# Editing a nanobody against a DUF2325 domain-containing protein

The target is a DUF2325 domain-containing protein, or possibly one domain of it: MSVVIIGGNDRMISEYKQICKEYQCKAKVFTQMPGNLKGQIGNPDLLVLFTSTVSHKMINSALKEASKKNLSIARCHSASSTALKSILSDHFIVS

The starting nanobody, numbered sequentially rather than by an antibody scheme: QVQLVESGGGLVQPRGSLRLSCAASGFTSGIIFISWYRQAPGKEREMVSTIILDVGITNYSDSVKGRFTISRDNAKNTVYLHMNSLKPEDTAVYYCNANWRGRRPWGQGTQVTVSS

Computed backbone of the complex, before any changes:
């Protein structure tokens, strides 16, 4: 299981990765726009977009790439640990 | 609860036109994009078109570019696929799919048949 996180707080990168590990997921975190978004996103099982910390240009680029690759994406204003846990719970556990 | 309902399929002659509808119900807010897929007999389901609801950005597969147009009516929670210049190879069951809270619910599909 793989997760790509776009946005969030630089100081939270280790916390984001640890939370994802608790859901048995490998995480790749980009708190700033990567130069090769298409290549860097790859084909994760979930793309998480924290909108409070990224520009509209970055948001639209991530949304467009997710739609082109048919990726599951979750969008949340808050970039907190609680927000990430809620997103992962909705996606992986409920069903 | 959440439901996607396709409609507007039918029998049409080549070079004809058809408009499909995908009505979304039971979704609060939070649908990020809606996509149309199609599946012809004996083939894999393939993406046709996608629209990102907030911003109206669209994508099309190469096989339909210039012939199909995806649009939205956010007040009705409905997405349309306007299909023009139809060909027999467009014959398929057309499905809509939503990206909602990281989930991918599907509609039941609507049959489009283009006869020669």
């Amino acid at each position: 299981m793989s997760v790509v996180i776009i946005g969030g707080n630089d100081r939270m990168i280790s916390e984001y990765k640890q939370i994802c590990k608790e859901y048995q997921c490998k995480a790749k975190v980009f708190t700033q726009m990567p130069g090769n978004l298409k290549g860097q996103i790859g084909n994760p099982d979930l793309l998480v977009l924290f909108t409070s910390t990224v520009s509209h240009k970055m948001i639209n680029s991530a949304l467009k790439e997710a739609s082109k690759k048919n990726l599951s994406i979750a969008r949340c204003h808050s970039a907190s640990s609680t927000a990430l846990k809620s997103i992962l719970s909705d996606h992986f556990i409920v069903s | 609860q959440v439901q996607l309902v396709e409609s507007g399929g039918g029998l049409v002659q080549p070079r004809g036109s058809l408009r499909l509808s995908c009505a979304a119900s039971g979704f609060t807010s939070g649908i990020i994009f809606i996509s149309w897929y199609r599946q012809a007999p004996g083939k894999e389901r393939e993406m046709v078109s996608t629209i990102i609801l907030d911003v109206g950005i669209t994508n099309y597969s190469d096989s339909v570019k210039g012939r199909f147009t995806i649009s939205r009516d956010n007040a009705k929670n409905t997405v349309y696929l306007h299909m023009n210049s139809l060909k027999p190879e467009d014959t398929a069951v057309y499905y809509c799919n939503a990206n909602w809270r990281g989930r991918r619910p599907w509609g039941q599909g609507t049959q489009v048949t283009v006869s020669s």

Every structure here is a prediction, and every statement about binding is inferred from those models, not measured.

## Round 1: R104T

R104T, in the binder's CDR3, is expected to reduce affinity. The arginine lies against target residues N70 and S72 and hydrogen-bonds to both the side chain and backbone of N70. With threonine, the model cannot place the binder reliably. Threonine is polar too, but probably too short to reach the same partners. The starting design remains the current lead.

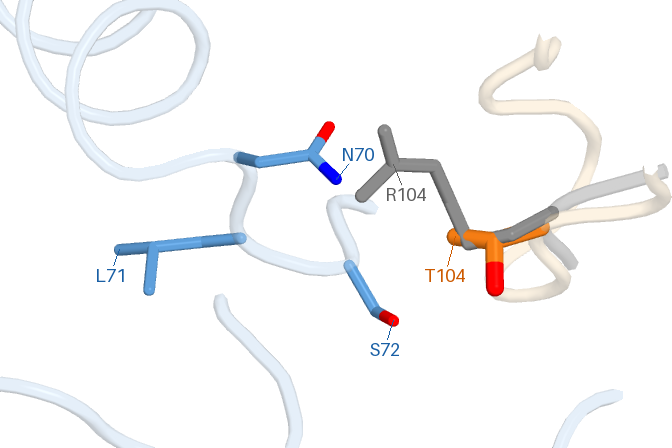
R104T beside target residues N70, L71 and S72, with the old side chain in gray, the new one in orange and the target in blue. In every panel, a dashed line is a polar contact in that particular model; the discussion ignores those that don't recur across predictions.

## Round 2: I52L and R104V

Pairing I52L in CDR2 with R104V is expected to hurt badly, and neither edit is kept. I52 rests on the target's helix at L63 and S67, where leucine would present a differently branched shape. Valine at 104 has no polar group to bond with target N70. No dependable binding pose emerges, so the damage cannot be divided between the edits.

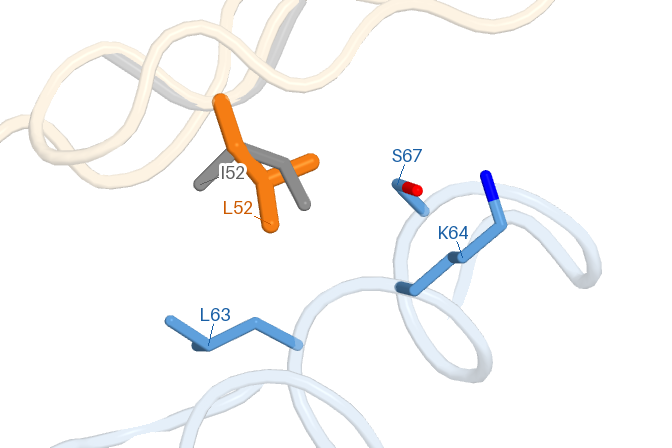
I52L near target L63, K64 and S67, with the variant laid onto the earlier design's pose.

## Round 3: R103F

R103F, in CDR3, is expected to enhance affinity greatly. The arginine only grazes target D90, despite their opposite charges, whereas phenylalanine settles against both D90 and H91. A flat, rigid ring plausibly covers this stretch of helix better than a flexible chain. A backbone hydrogen bond to target H91 also passes from the binder's G102 to its R101. This variant becomes the current lead.

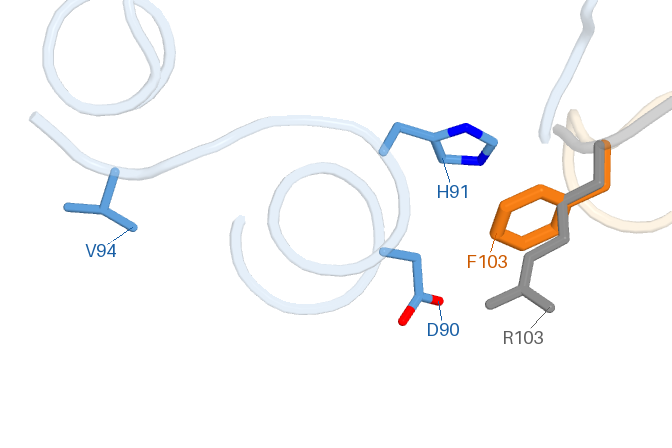
R103F with target residues D90, H91 and V94.

## Round 4: I32T, I57T and N99D

I32T, I57T and N99D, one edit in each CDR, together give what is expected to be a weaker binder. T32 still touches target I73 but gives up R75. Where I57 leans on target N60 and K64, T57 merely brushes K64. D99 keeps the hydrogen bond to the target's I73 backbone and adds contact with S72, while the binder's R104 no longer nestles against N70.

Lost nonpolar contact from the smaller threonines is a reasonable explanation, though no edit is isolated. All three are dropped.

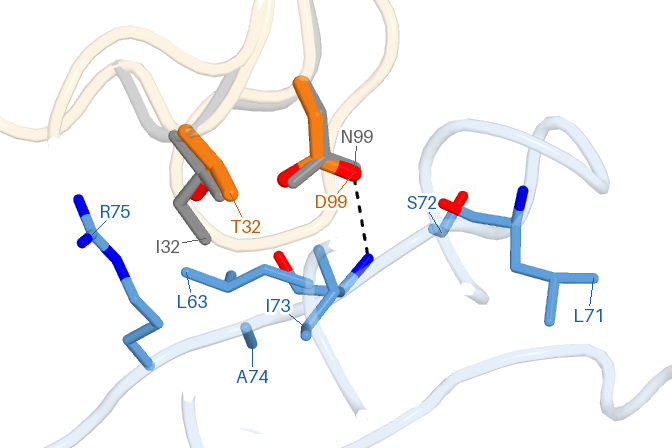
N99D and I32T among target residues including S72, I73 and R75.

## Round 5: F33Y, I57W and R104K

The combination of F33Y, I57W and R104K is expected to help. Y33, in CDR1, keeps the ring against target A66 and S67, and its hydroxyl adds a hydrogen bond to the L71 backbone. W57 trades target N60 for K68 while holding K64; lysine's long hydrocarbon stem and positive tip both suit an aromatic face. K104 still bonds to target N70, though no longer to its backbone.

Elsewhere, the binder's T50 lets go of target S67, and its N59 leaves S67 and K68. The gain belongs to the set, and all three edits enter the current lead.

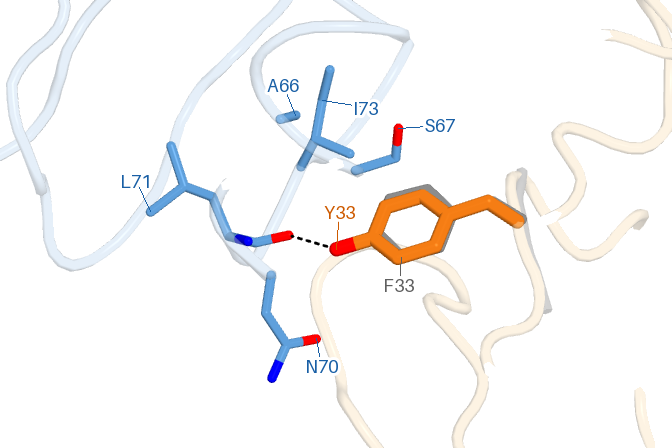
F33Y with target residues A66, S67, N70, L71 and I73.

## Round 6: I32L and Y33T

Changing two CDR1 neighbours, I32L and Y33T, is expected to reduce affinity sharply. In the current lead, I32 touches target I73 and R75, while Y33 covers A66 and S67 and bonds to the L71 backbone. The variant has no trustworthy modelled position on the target. Losing the ring is the more drastic change, but leucine may contribute, and both edits are discarded.

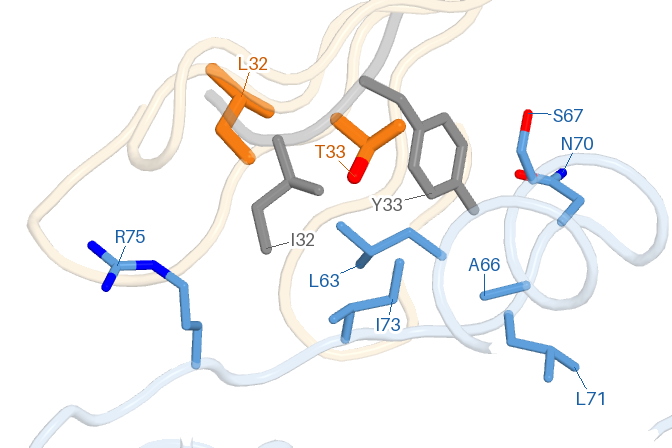
Y33T and I32L near target residues including A66, S67, L71, I73 and R75.

## Round 7: Y33F and N99H

With Y33F and N99H, affinity is expected to stay about the same. F33 retains target A66 and S67 but loses the bond to the L71 backbone. H99 picks up that backbone and bonds to N70, giving up asparagine's bond to the I73 backbone. The binder's I32 gains target A74, while Y37 and K104 loosen their hold around N70 and S72.

The tyrosine hydroxyl thus looks dispensable, at least with histidine at 99. The current lead is unchanged.

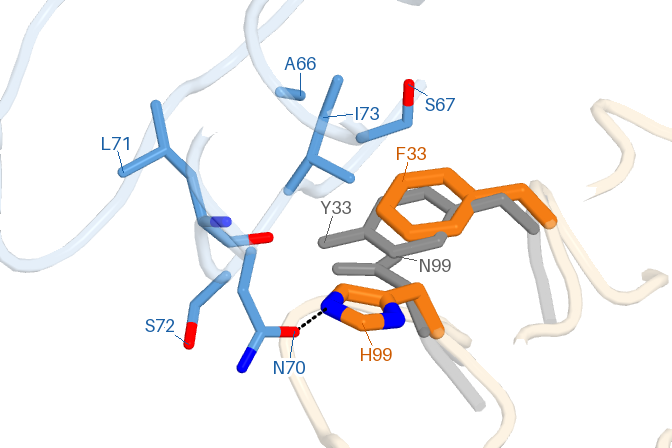
Y33F and N99H with target residues including A66, S67, N70, L71 and I73.

## Round 8: Y33R

Y33R alone is expected to make a much weaker binder. The tyrosine's contacts with target A66, S67 and L71 give way to a complex the model cannot settle. Arginine is large and can donate hydrogen bonds, so size and polarity seem insufficient here: the site appears to prefer an uncharged aromatic ring. Y33 stays.

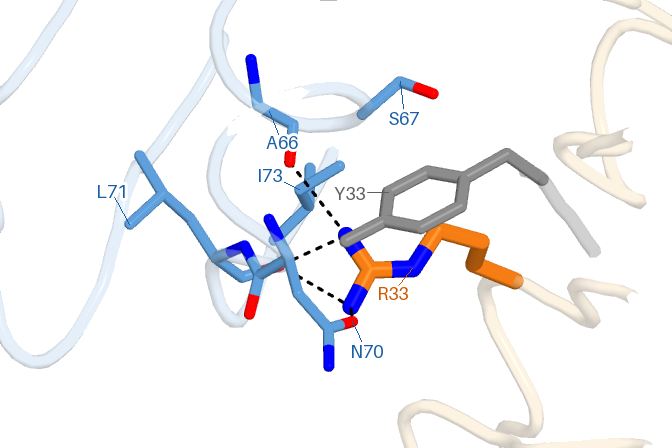
Y33R facing target residues A66, S67, N70, L71 and I73.

## Round 9: R101K

R101K, in CDR3, is expected to make little difference. The arginine forms a salt bridge with target D90 and bonds to H91 through its own backbone. Lysine keeps the backbone bond but loses the bridge. That suggests this charge pair adds little, as is common where water competes for both partners. The current lead keeps R101.

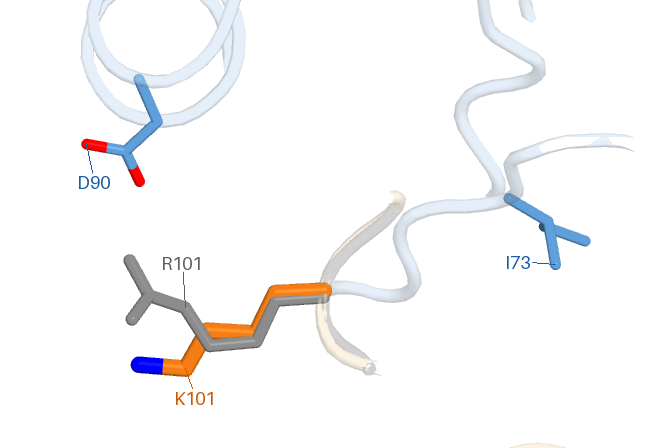
R101K with target residues I73 and D90.

## Round 10: Y33Q and N99D

Together, Y33Q and N99D are expected to hurt severely, and both are set aside. Glutamine removes the ring from target A66 and S67, and aspartate puts a charge where N99 bonds to the I73 backbone. The binder's placement becomes uncertain. D99 still allowed a defined complex in round 4, which points toward position 33 without proving it.

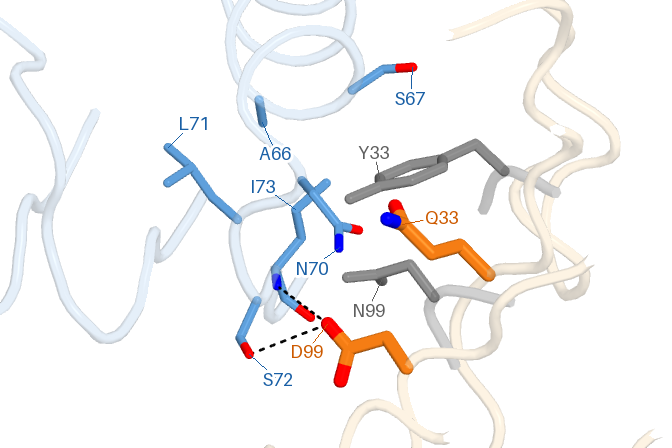
Y33Q and N99D near target residues including A66, S67, L71 and I73.

## Round 11: T28V and I52V

T28V and I52V are jointly expected to enhance affinity. Position 28, in CDR1, has no consistent contact with the target before or after. I52 touches target L63, K64 and S67, while the smaller valine touches only L63. The binder's Y37 and K104 also ease away from target N70 and S72, respectively. These contacts do not explain the gain, and neither edit is tested alone. Both carry forward into the current lead.

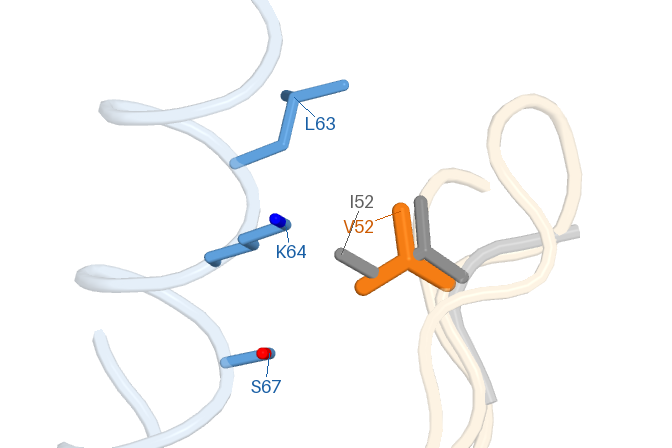
I52V with target residues L63, K64 and S67.

## Round 12: I32Y and G102V

A far weaker binder is expected from I32Y with G102V. I32 normally fits against target I73 and R75. G102, in CDR3, uses its backbone to bond with target S72 and with the backbone of I73, at the start of a strand. Both edits add bulk at close quarters, and the model finds no convincing way to dock the variant. Neither is adopted.

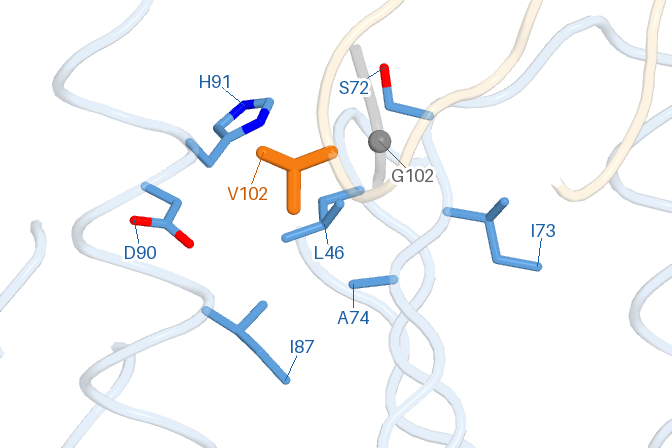
G102V among target residues including L46, S72, I73, D90 and H91.

## Round 13: G102V

G102V by itself is expected to reduce affinity steeply. Valine finds new contacts with target L46, D90 and H91, but the backbone bonds to S72 and I73 disappear. The binder's R101 loses its bond to target H91, and F103 slips from H91 to V94.

Glycine, having no side chain, probably lets the loop lie close enough to pair with the target's strand. The added nonpolar contact does not appear to compensate, so G102 stays.

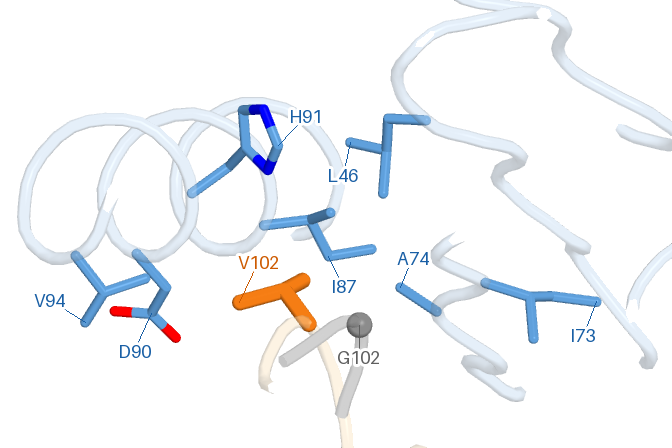
G102V with target residues including L46, I73, D90, H91 and V94.

## Round 14: Y33G

Y33G is expected to hurt a great deal. In the current lead, the tyrosine spans target A66, S67, N70 and I73, hydrogen-bonding to N70 and the L71 backbone. Glycine makes no lasting contact. The binder adjusts: V55 replaces V52 on target L63, N99 bonds to the L71 backbone, and K104 leans on N70. None of this seems to make up for the space the ring leaves empty, and the edit is rejected.

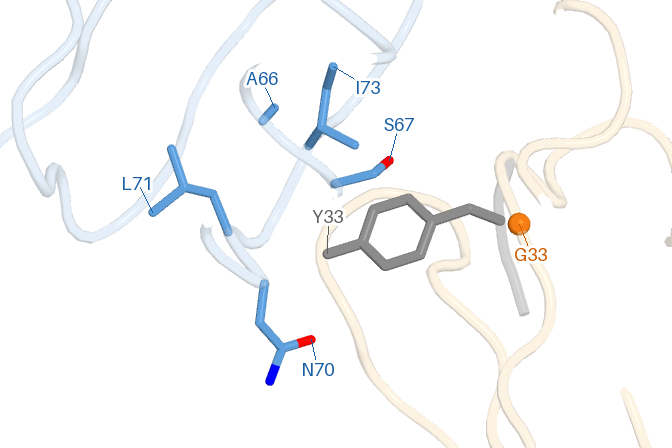
Y33G opposite target residues A66, S67, N70, L71 and I73.

## Round 15: V52Y, G102A and F103I

V52Y, G102A and F103I are expected to yield a much weaker binder, so the current lead stands. They put a large ring where valine meets target L63, add a methyl group where the backbone pairs with I73, and remove the ring lying on D90 and H91. Any of these could matter, and with the modelled pose in doubt, none can be singled out.

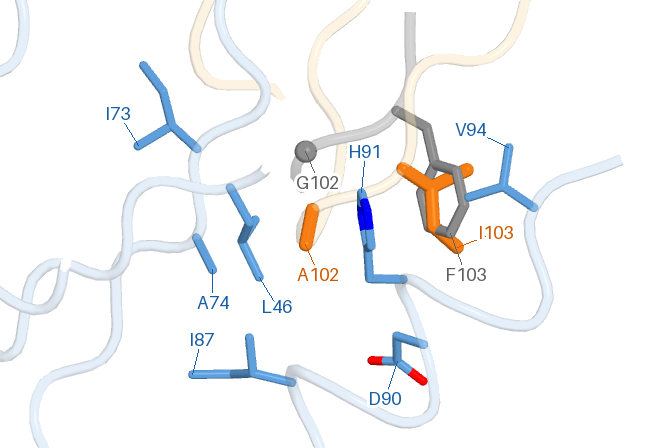
G102A and F103I near target residues including I73, D90 and H91.

## Round 16: Y33M, G102P and K104R

A large drop in affinity is expected from Y33M, G102P and K104R, and none is retained. Methionine lacks the ring and hydroxyl that engage target A66, S67, N70 and L71. Proline constrains the backbone and has no amide hydrogen to donate near S72 and I73. The model offers no reliable complex. Arginine at 104 bonded well to target N70 in earlier designs, making it the least likely cause.

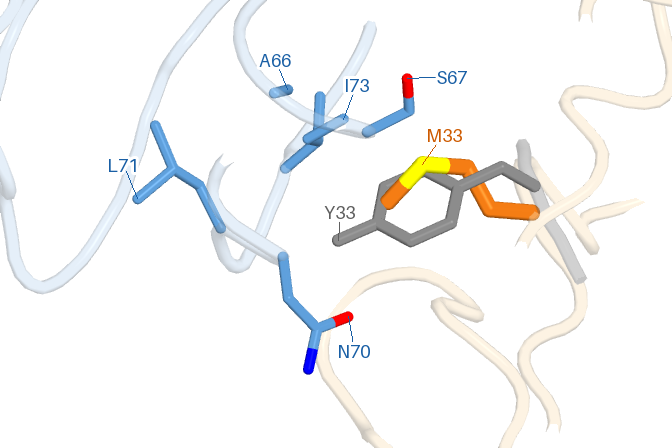
Y33M with target residues A66, S67, N70, L71 and I73.

## Round 17: Y33G and F103R

Y33G with F103R is expected to reduce affinity heavily. G33 again falls out of contact, and R103 only skims target D90 where phenylalanine covers D90 and H91. The binder's R101 and G102 lose their backbone bonds to target H91 and S72. I32 and V55 take over target L63 from V52, and W57 gains S67, apparently to little benefit. The result fits rounds 3 and 14, where each position changes alone. Both edits are dropped.

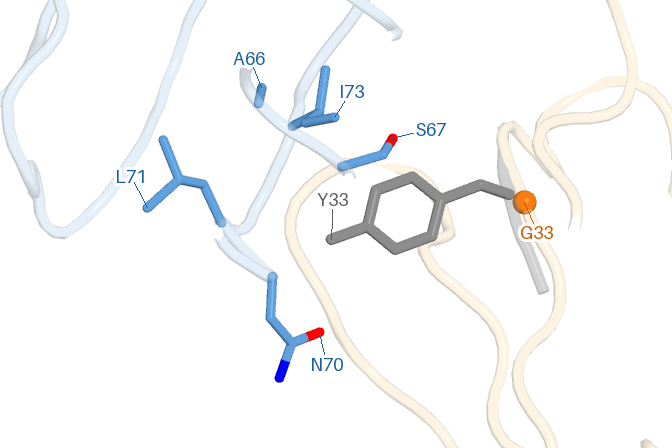
Y33G near target residues A66, S67, N70, L71 and I73.

## The resulting design

The best design is the lead from round 11, carrying T28V, F33Y, I52V, I57W, R103F and R104K. Its interface is modelled with confidence, and it is expected to be a much stronger binder than the start.

Its sequence: QVQLVESGGGLVQPRGSLRLSCAASGFVSGIIYISWYRQAPGKEREMVSTIVLDVGWTNYSDSVKGRFTISRDNAKNTVYLHMNSLKPEDTAVYYCNANWRGFKPWGQGTQVTVSS

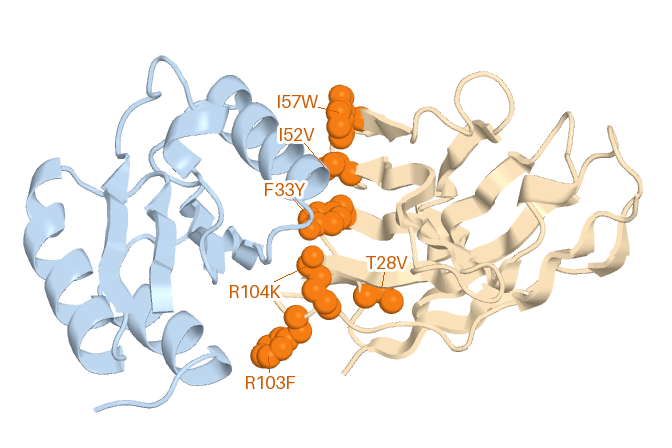
The whole final complex, with the target in pale blue, the binder in pale orange and the side chains that differ from the start as orange spheres.

## What this target wants

The predictions favor aromatic rings on either side of a close backbone pairing. At binder position 33, tyrosine or phenylalanine covers target A66 and S67. At 103, phenylalanine lies against D90 and H91. Between those patches, glycine at 102 bonds to target S72 and I73, supported by a polar residue at 99. Position 104 appears to need a long hydrogen-bond donor, arginine or lysine, to reach target N70, which the framework's Y37 also engages.

Around this core, the favored design puts I32 on target I73 and R75, a compact V52 on L63, V55 on N60 and W57 along K64 and K68, though these choices are never tested singly. The binder's D54 forms a salt bridge with target R75 but is never varied, and the bridge from R101 to target D90 seems optional.

The predictions argue against a non-aromatic residue at 33, a side chain at 102 (most clearly valine), a return to arginine at 103, and a short, branched residue at 104.